# Designing a minibinder against MraZ

The target is the transcriptional regulator MraZ from a Clostridiaceae bacterium.

Target sequence: MFYGEFQHTVDPKGRIIIPAAFRDELKSKFMVTKGLEGCLFIFSMPKWDSLVEKIETLPLSNNKAREFSRFFFSSAAQCELDKHSRILVPQDLRSHAGLEKDISIVGVGNRVEVWNKDRWKEYMDGESLSPESLSDTFALLGI

Starting binder sequence: SAKRERDIRDLLEIMPVVIKDLPPEKARAAYEAFAREIRRAEPKDFIRVIFRFLERADVHRAQ

A model of the two together, with the target as the first chain:
């Protein structure tokens, strides 16, 4: 269970610190993928394995299932903490999320997300949290 | 458009996999919300829609 928001930066080599609050559940190795809304997703290995299992049940004849698989897996990377609790984020993933300097690292339940700080502010202030969007999300979650 | 109708059909075909483990009342609510989201979605949003429904299955299985 991941929760909280932490402010950090990307170093010149493209490394980011993983917040201490997330390290026990993430362990030393975990998966980083392209996220929605121009962020990165970070999954623990158990959560990653669960997600892969579900994606493998999708019908291969379905074009949208294939499009999803290509988006999600083609850029996925296994990352490992160094001795300073940092990971090197691959350039393709940094480009996707606009990770140049200031970042927000947030726990959102089953995963961690890494955001460009300005994109995170715009997302939290913007239309993505409109009453209409939240109503559909709550129904999906059974609330 | 014929392409849009095919896309919506493809997205709807994924739904039984995603909701098969939900209680009936929650499955109905999720189905209706999913259908509304699909019909409003633009092509750029389809990946988001699929991911949200995969996450729904995780919440159910976490018991």
């Amino acid at each position: 269970m991941f929760y909280g928001e932490f402010q950090h930066t990307v170093d010149p080599k493209g490394r980011i610190i993983i917040p201490a609050a997330f390290r026990d559940e993430l362990k030393s190795k975990f998966m980083v993928t392209k996220g929605l809304e121009g962020c990165l997703f970070i999954f623990s290995m158990p959560k990653w394995d669960s997600l892969v299992e579900k994606i493998e049940t999708l019908p291969l004849s379905n074009n949208k299932a294939r499009e999803f698989s290509r988006f999600f897996f083609s850029s996925a990377a296994q990352c490992e903490l160094d001795k300073h609790s940092r990971i090197l984020v691959p350039q393709d993933l940094r480009s996707h999320a606009g990770l140049e300097k200031d970042i927000s690292i947030v726990g959102v339940g089953n995963r961690v997300e890494v955001w460009n700080k300005d994109r995170w502010k715009e997302y939290m202030d913007g239309e993505s949290l409109s009453p209409e969007s939240l109503s559909d999300t709550f129904a999906l979650l059974g609330i | 458009s014929a392409k849009r109708e095919r896309d919506i059909r493809d997205l709807l075909e994924i739904m039984p996999v995603v909701i098969k483990d939900l209680p009936p009342e929650k499955a109905r609510a999720a189905y209706e919300a999913f259908a509304r989201e699909i019909r409003r979605a633009e092509p750029k949003d389809f990946i988001r829609v699929i991911f949200r429904f995969l996450e729904r299955a995780d919440v159910h299985r976490a018991q």

Every structure and outcome here reflects a computed view of the interface, and none is a laboratory measurement.

## Along binder helices 1 and 3

Q: How is binding affected by E55->Q, in helix 3 of the starting binder?

A: Hardly at all, by prediction. E55 forms a salt bridge with target R111, whereas the neutral glutamine only grazes target N110 and R111. Elsewhere, binder R48 gains a salt bridge to target E37, and binder D58 loses its hydrogen bond to target S50. The original bridge may be dispensable, or the new one may compensate. The starting binder remains the working design.

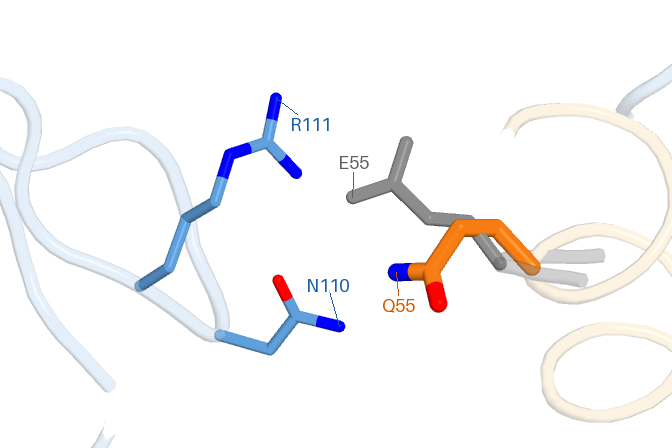
E55->Q beside target N110 and R111, with the old side chain gray, the new one orange and target residues blue. These views use one predicted model apiece and draw its polar contacts as dashes; the text counts only contacts that most of the models share.

Q: Is a mutant combining D7->E, D10->V and E13->S in helix 1 with A33->D in helix 2 predicted to bind less well than the working design?

A: Yes, far weaker binding is predicted. In the working design, D7 pairs with target K64, D10 and E13 hydrogen-bond to target N62, and A33 rests against target A139. The mutant cannot be placed reliably, so its contacts are unknown. Disrupting the polar grip of helix 1 is a plausible cause, but no single edit can be blamed.

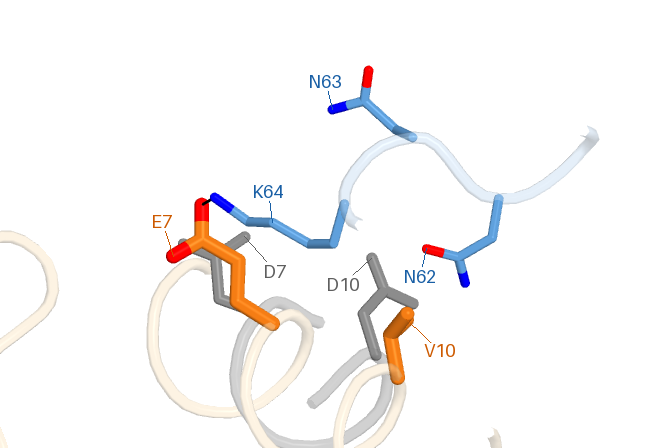
D10->V and D7->E with target N62, N63 and K64.

Q: Does V17->N, in helix 1, outperform the working design?

A: No, they are predicted to perform alike. Valine lies against target L58, while asparagine hydrogen-bonds to the backbone of target T57, and binder R48 gains a salt bridge to target E37. Trading a small nonpolar contact for polar ones appears to come out even. Valine stays.

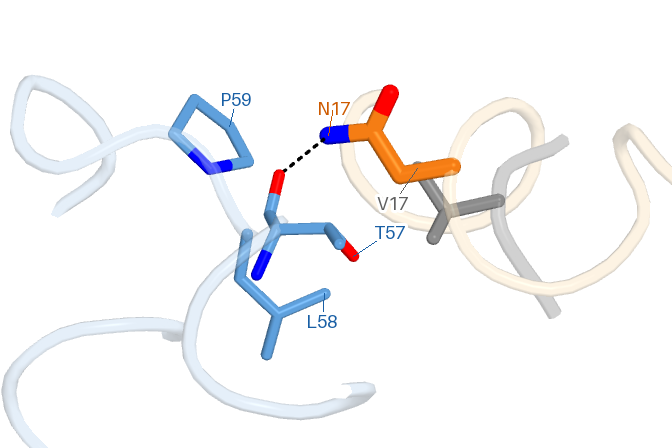
V17->N beside target T57, L58 and P59.

Q: What happens to binding with I14->L in helix 1 plus F46->Y, F51->R and E55->Y in helix 3?

A: It is predicted to fall sharply, and no dependable bound arrangement emerges. Beforehand, binder I14 and F46 both touch target K64, and binder E55 pairs with target R111. Binder F51 nestles among target L36, F41, F43, F68, F72 and R111. Arginine there would put a charge in an oily pocket beside another positive charge, a likely cost that this mutant does not isolate.

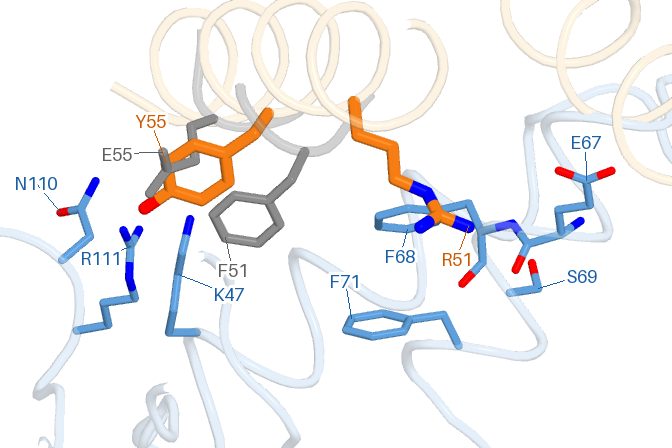
F51->R and E55->Y laid onto the working design's pose, with target K47, F68, F71 and R111 among the residues drawn.

Q: Is weaker binding predicted with D7->E and L11->H in helix 1, K26->E in helix 2 and D58->Y in helix 3?

A: Yes, much weaker binding is predicted. Binder D7 and L11 originally meet target K64, and binder K26 has no consistent partner. Binder D58 forms salt bridges with target K47 and K54, which tyrosine cannot do. That may contribute, but the mutant's placement is too uncertain to reveal new contacts.

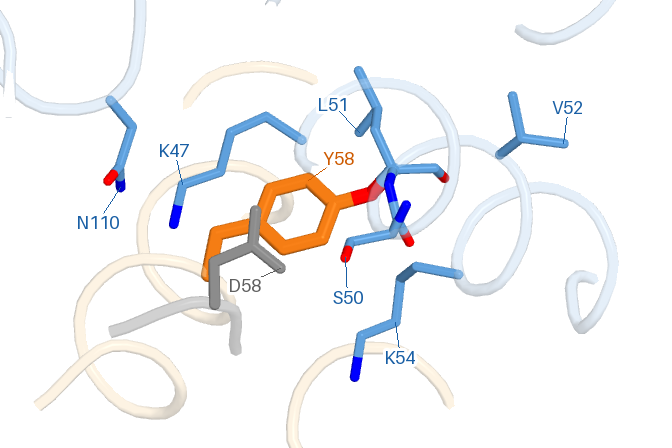
D58->Y with nearby target residues, including K47, S50 and K54.

## Helix 3 and the surface around target F68

Q: Does the helix 3 mutant L54->M outperform the working design?

A: Yes, it is predicted to bind better. Leucine touches target L51, K54 and F68, and methionine keeps K54 and F68. Binder V59 now reaches target L141, binder H60 bonds to the backbone of target L140, and binder I14 trades target A65 for P59. Contacts with target F43 and S50 drop away. The flexible, unbranched methionine may let the helix settle more comfortably. M54 joins the working design.

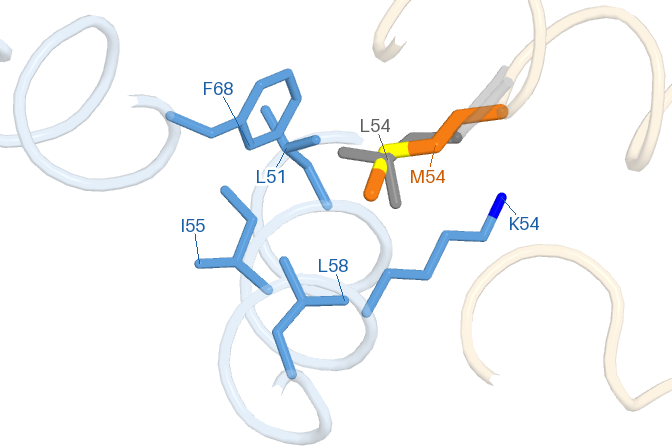
L54->M among target L51, K54, I55, L58 and F68.

Q: How does binding respond to F51->D, one turn earlier in helix 3?

A: Very negatively, in the prediction. Phenylalanine fills the pocket lined by target L36, F41, F68, F72 and R111. With aspartate, the binder finds no convincing position. A short, charged side chain probably leaves that space empty and is costly to strip of water, even with an arginine nearby.

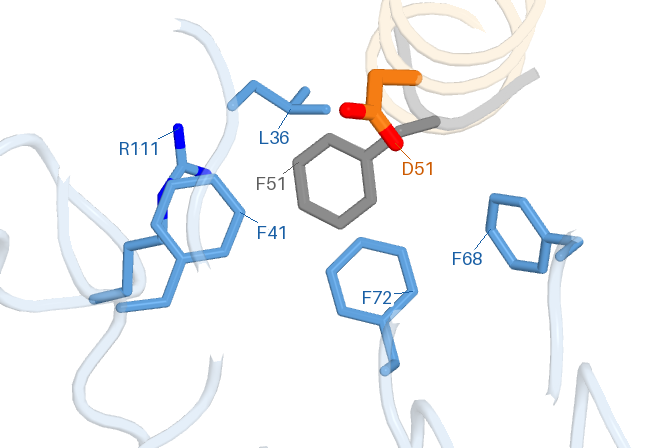
F51->D laid onto the working design's pose, with target L36, F41, F68, F72 and R111.

Q: Is H60->V, near the end of helix 3, predicted to bind less well than the working design?

A: No, far better binding is predicted. Histidine lies against target L140 and L141 and hydrogen-bonds to the L140 backbone, yet valine has no persistent contact here. Meanwhile binder I14 moves from target P59 to K64 and A65. These contacts do not readily explain so large a gain. V60 is carried forward.

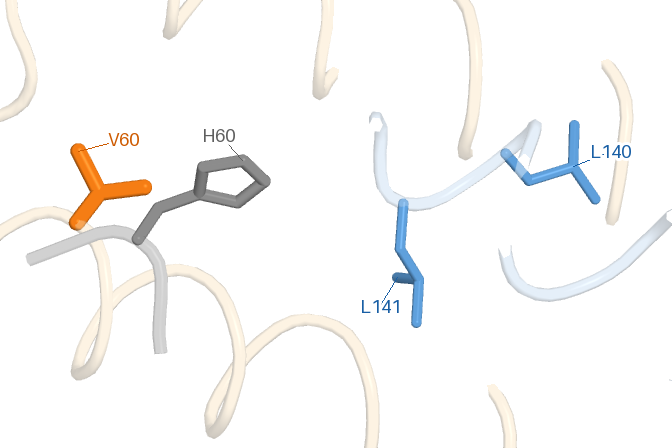
H60->V beside target L140 and L141.

Q: Does I47->F, early in helix 3, beat the working design?

A: No, it is predicted to underperform. Isoleucine touches target F68 and F71, and phenylalanine keeps both while adding E67. Binder I14 picks up target L58, but binder M54 loses it, and binder R48 leaves target L36. In this setting, the larger ring may nudge its neighbors out of place.

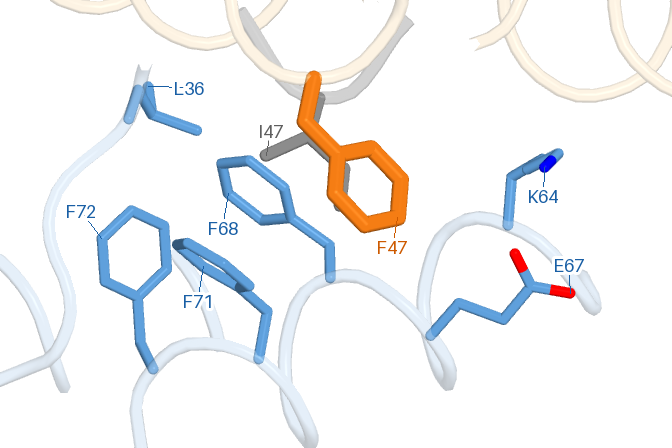
I47->F with surrounding target residues, including E67, F68 and F71.

## Helix 1 and the target's aromatic pocket

Q: How is binding affected by A2->E, at the start of helix 1?

A: It isn't, really, according to the prediction. Neither alanine nor glutamate keeps contact with the target, so the added charge presumably stays in water. The edit is left behind.

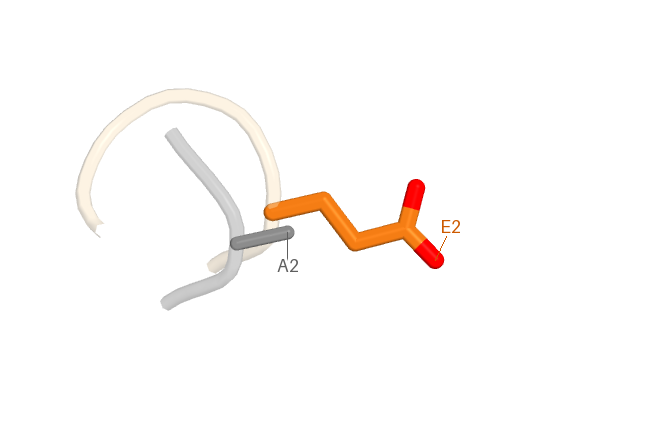
A2->E, with no target residue close enough to draw.

Q: Is F51->Y, in helix 3, expected to bind less well than the working design?

A: Yes, far weaker binding is predicted. Tyrosine still meets target L36, F41 and F68, but exchanges F72 and R111 for F71. Binder M54 also loses target L58. Only a hydroxyl is added, which suggests that the pocket has little room or hydrogen-bonding support for a polar tip.

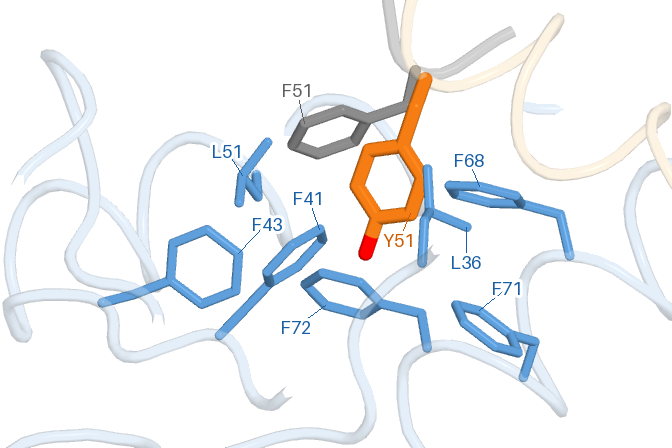
F51->Y among target residues including L36, F41, F68, F71 and F72.

Q: Does V17->M, in helix 1, outperform the working design?

A: No, its modelled binding is weaker. Valine now sits against target T57, while methionine only brushes T57 and L58. Binder I14 slips from target K64 and A65 to P59, and binder R36 gains a salt bridge to target D136. Since the compact asparagine is tolerated in the earlier setting, length may matter more here than polarity.

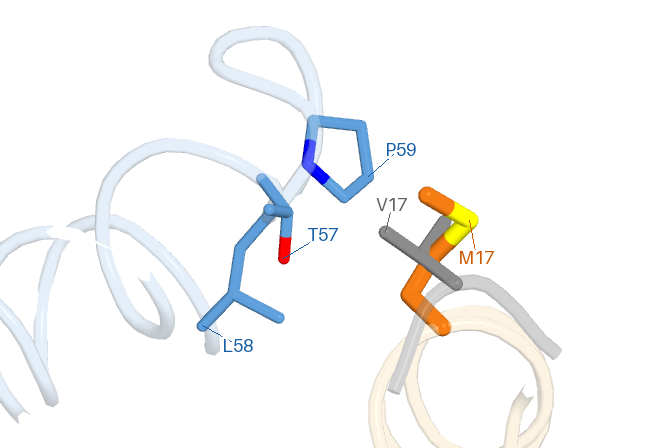
V17->M beside target T57, L58 and P59.

Q: How does binding change with D10->S in helix 1 together with F51->M, M54->L and R56->I in helix 3?

A: It is predicted to suffer greatly. Binder S10 keeps the backbone hydrogen bond to target N62 and adds a bond to N63, and binder I56 settles against target L140. However, binder M51 lacks phenylalanine's contacts with target F41 and R111, and binder L54 retains target F68 but loses K54 and L58. Thinner packing along helix 3 is a reasonable explanation, consistent with the earlier preference for M54.

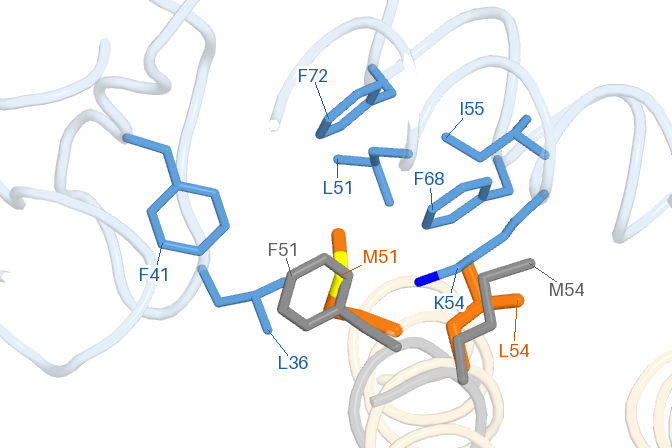
F51->M and M54->L with target residues including L36, F41, K54, F68 and F72.

Q: Is weaker binding predicted with D10->Y and V18->W in helix 1, A33->F in helix 2 and R48->Y in helix 3?

A: Yes, the computed binding is much weaker. Binder Y10 adds target N63 to its contacts. Binder W18 reaches target K54, T57 and L58, and binder F33 leans on target L140, where their predecessors hardly touch. But binder Y48 cannot keep arginine's salt bridge to target E37, and binder M54 loses target L58. Whichever edits are responsible, extra aromatic contact need not mean a better fit.

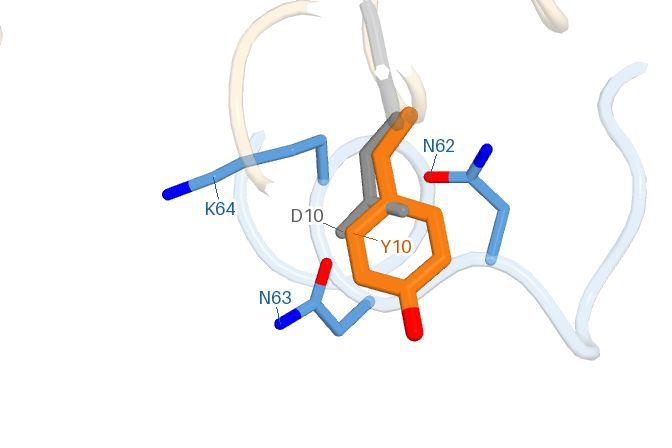
D10->Y beside target N62, N63 and K64.

Q: Does the helix 1 mutant L11->F do better than the working design?

A: No, it underperforms by a wide predicted margin. Leucine lies against target K64, whose side chain is largely hydrocarbon despite its charged tip. Phenylalanine holds no lasting target contact, perhaps because its rigid ring cannot fit the same space.

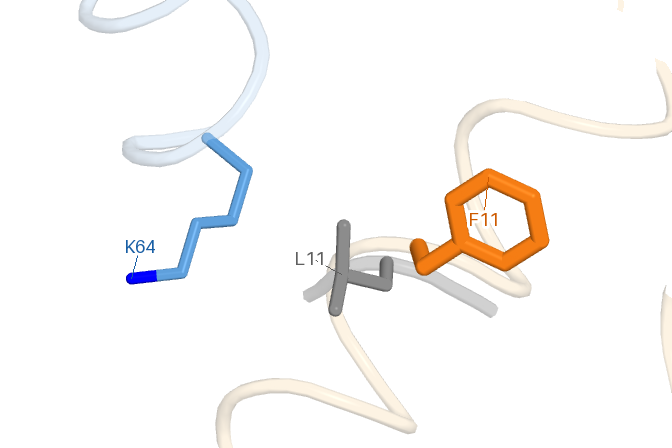
L11->F beside target K64.

## Around target N62 and the helix bearing target L140

Q: How is binding affected by I14->L in helix 1 with I47->F, I50->L and R56->I in helix 3?

A: Positively, by prediction, and the binder shifts on the target. Binder L14 adds target P59 to N62, K64 and A65. Binder F47 keeps target F68 and swaps F71 for K64 and E67. Binder L50 also keeps target F68, while binder I56 merely skims target L141. Elsewhere, binder A29 gains target L140 and binder R48 moves from target L36 to lie against E37 and L129, though binder D10 and M54 lose some packing.

Because I47->F alone is unfavorable, its effect may depend on its neighbors and the shifted pose. No edit can take sole credit, and all four enter the working design.

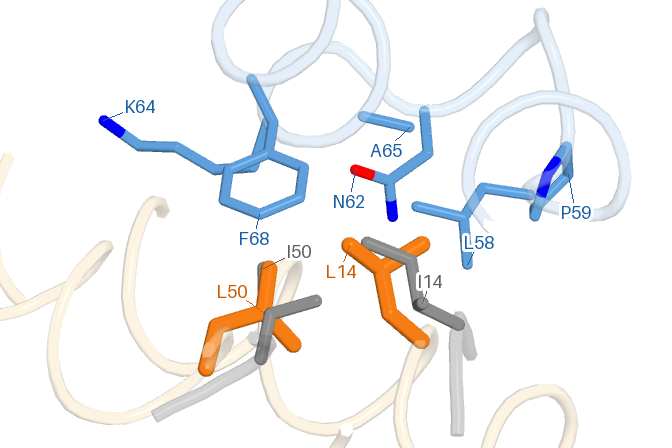
I14->L and I50->L with target L58, P59, N62, K64, A65 and F68.

Q: Is D10->N, in helix 1, predicted to weaken binding?

A: No, comparable binding is expected. Both residues make the backbone hydrogen bond to target N62 and touch K64, so the negative charge seems unnecessary. Binder R48 and R52 lose target L129 without evident cost. D10 stays.

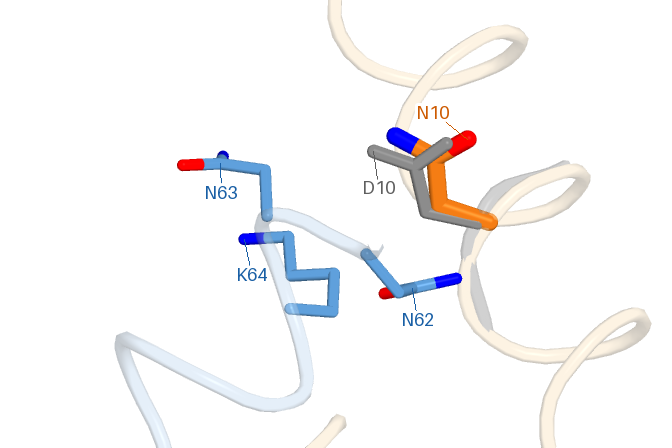
D10->N beside target N62, N63 and K64.

Q: Does R36->V, in helix 2, outperform the working design?

A: No, their computed binding is alike. Arginine has no regular partner, whereas valine meets target L134, and binder A29 and A30 reach target L141. Binder R48 and R52 let go of target L129, so gains and losses may cancel. R36 stays.

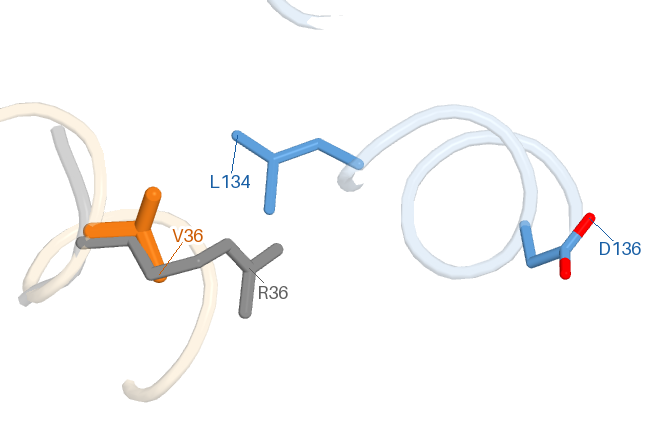
R36->V beside target L134 and D136.

## What MraZ wants from a binder

The best design overall carries I14->L, I47->F, I50->L, L54->M, R56->I and H60->V. It is predicted to bind far better than the start, with a confidently modelled interface.

Final sequence: SAKRERDIRDLLELMPVVIKDLPPEKARAAYEAFAREIRRAEPKDFFRVLFRFMEIADVVRAQ

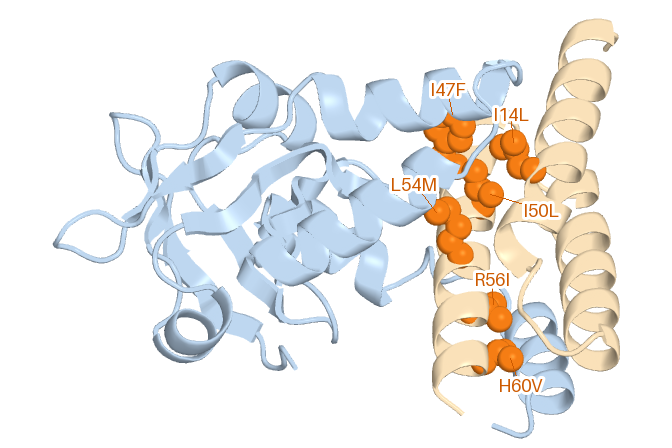
The whole final complex, with the target pale blue, the binder pale orange and side chains that differ from the start as orange spheres.

The predictions favor a nonpolar face on binder helix 3, with F47, L50, F51 and M54 gathered around target F68. Phenylalanine at binder position 51 is the clearest preference, since aspartate and even tyrosine fare far worse. Methionine is favored over leucine at 54, and valine strongly over histidine at 60, though the reason for the latter is unclear. Phenylalanine at 47 is supported only alongside its companion edits.

On helix 1, the predictions favor moderately sized aliphatic side chains: binder L11 and L14 against target K64, and a compact residue at 17 near target T57. Polar contacts complete the site, with a backbone hydrogen bond from binder D10 to target N62 and salt bridges from binder D7, R48, E55 and D58 to target K64, E37, R111 and K54, respectively. Neutral amides are tolerated at binder positions 10 and 55, while the other three are never edited alone.

The predictions argue against polarity at binder position 51, phenylalanine at 11, a long side chain at 17, and adding several large rings simply to touch more of the target.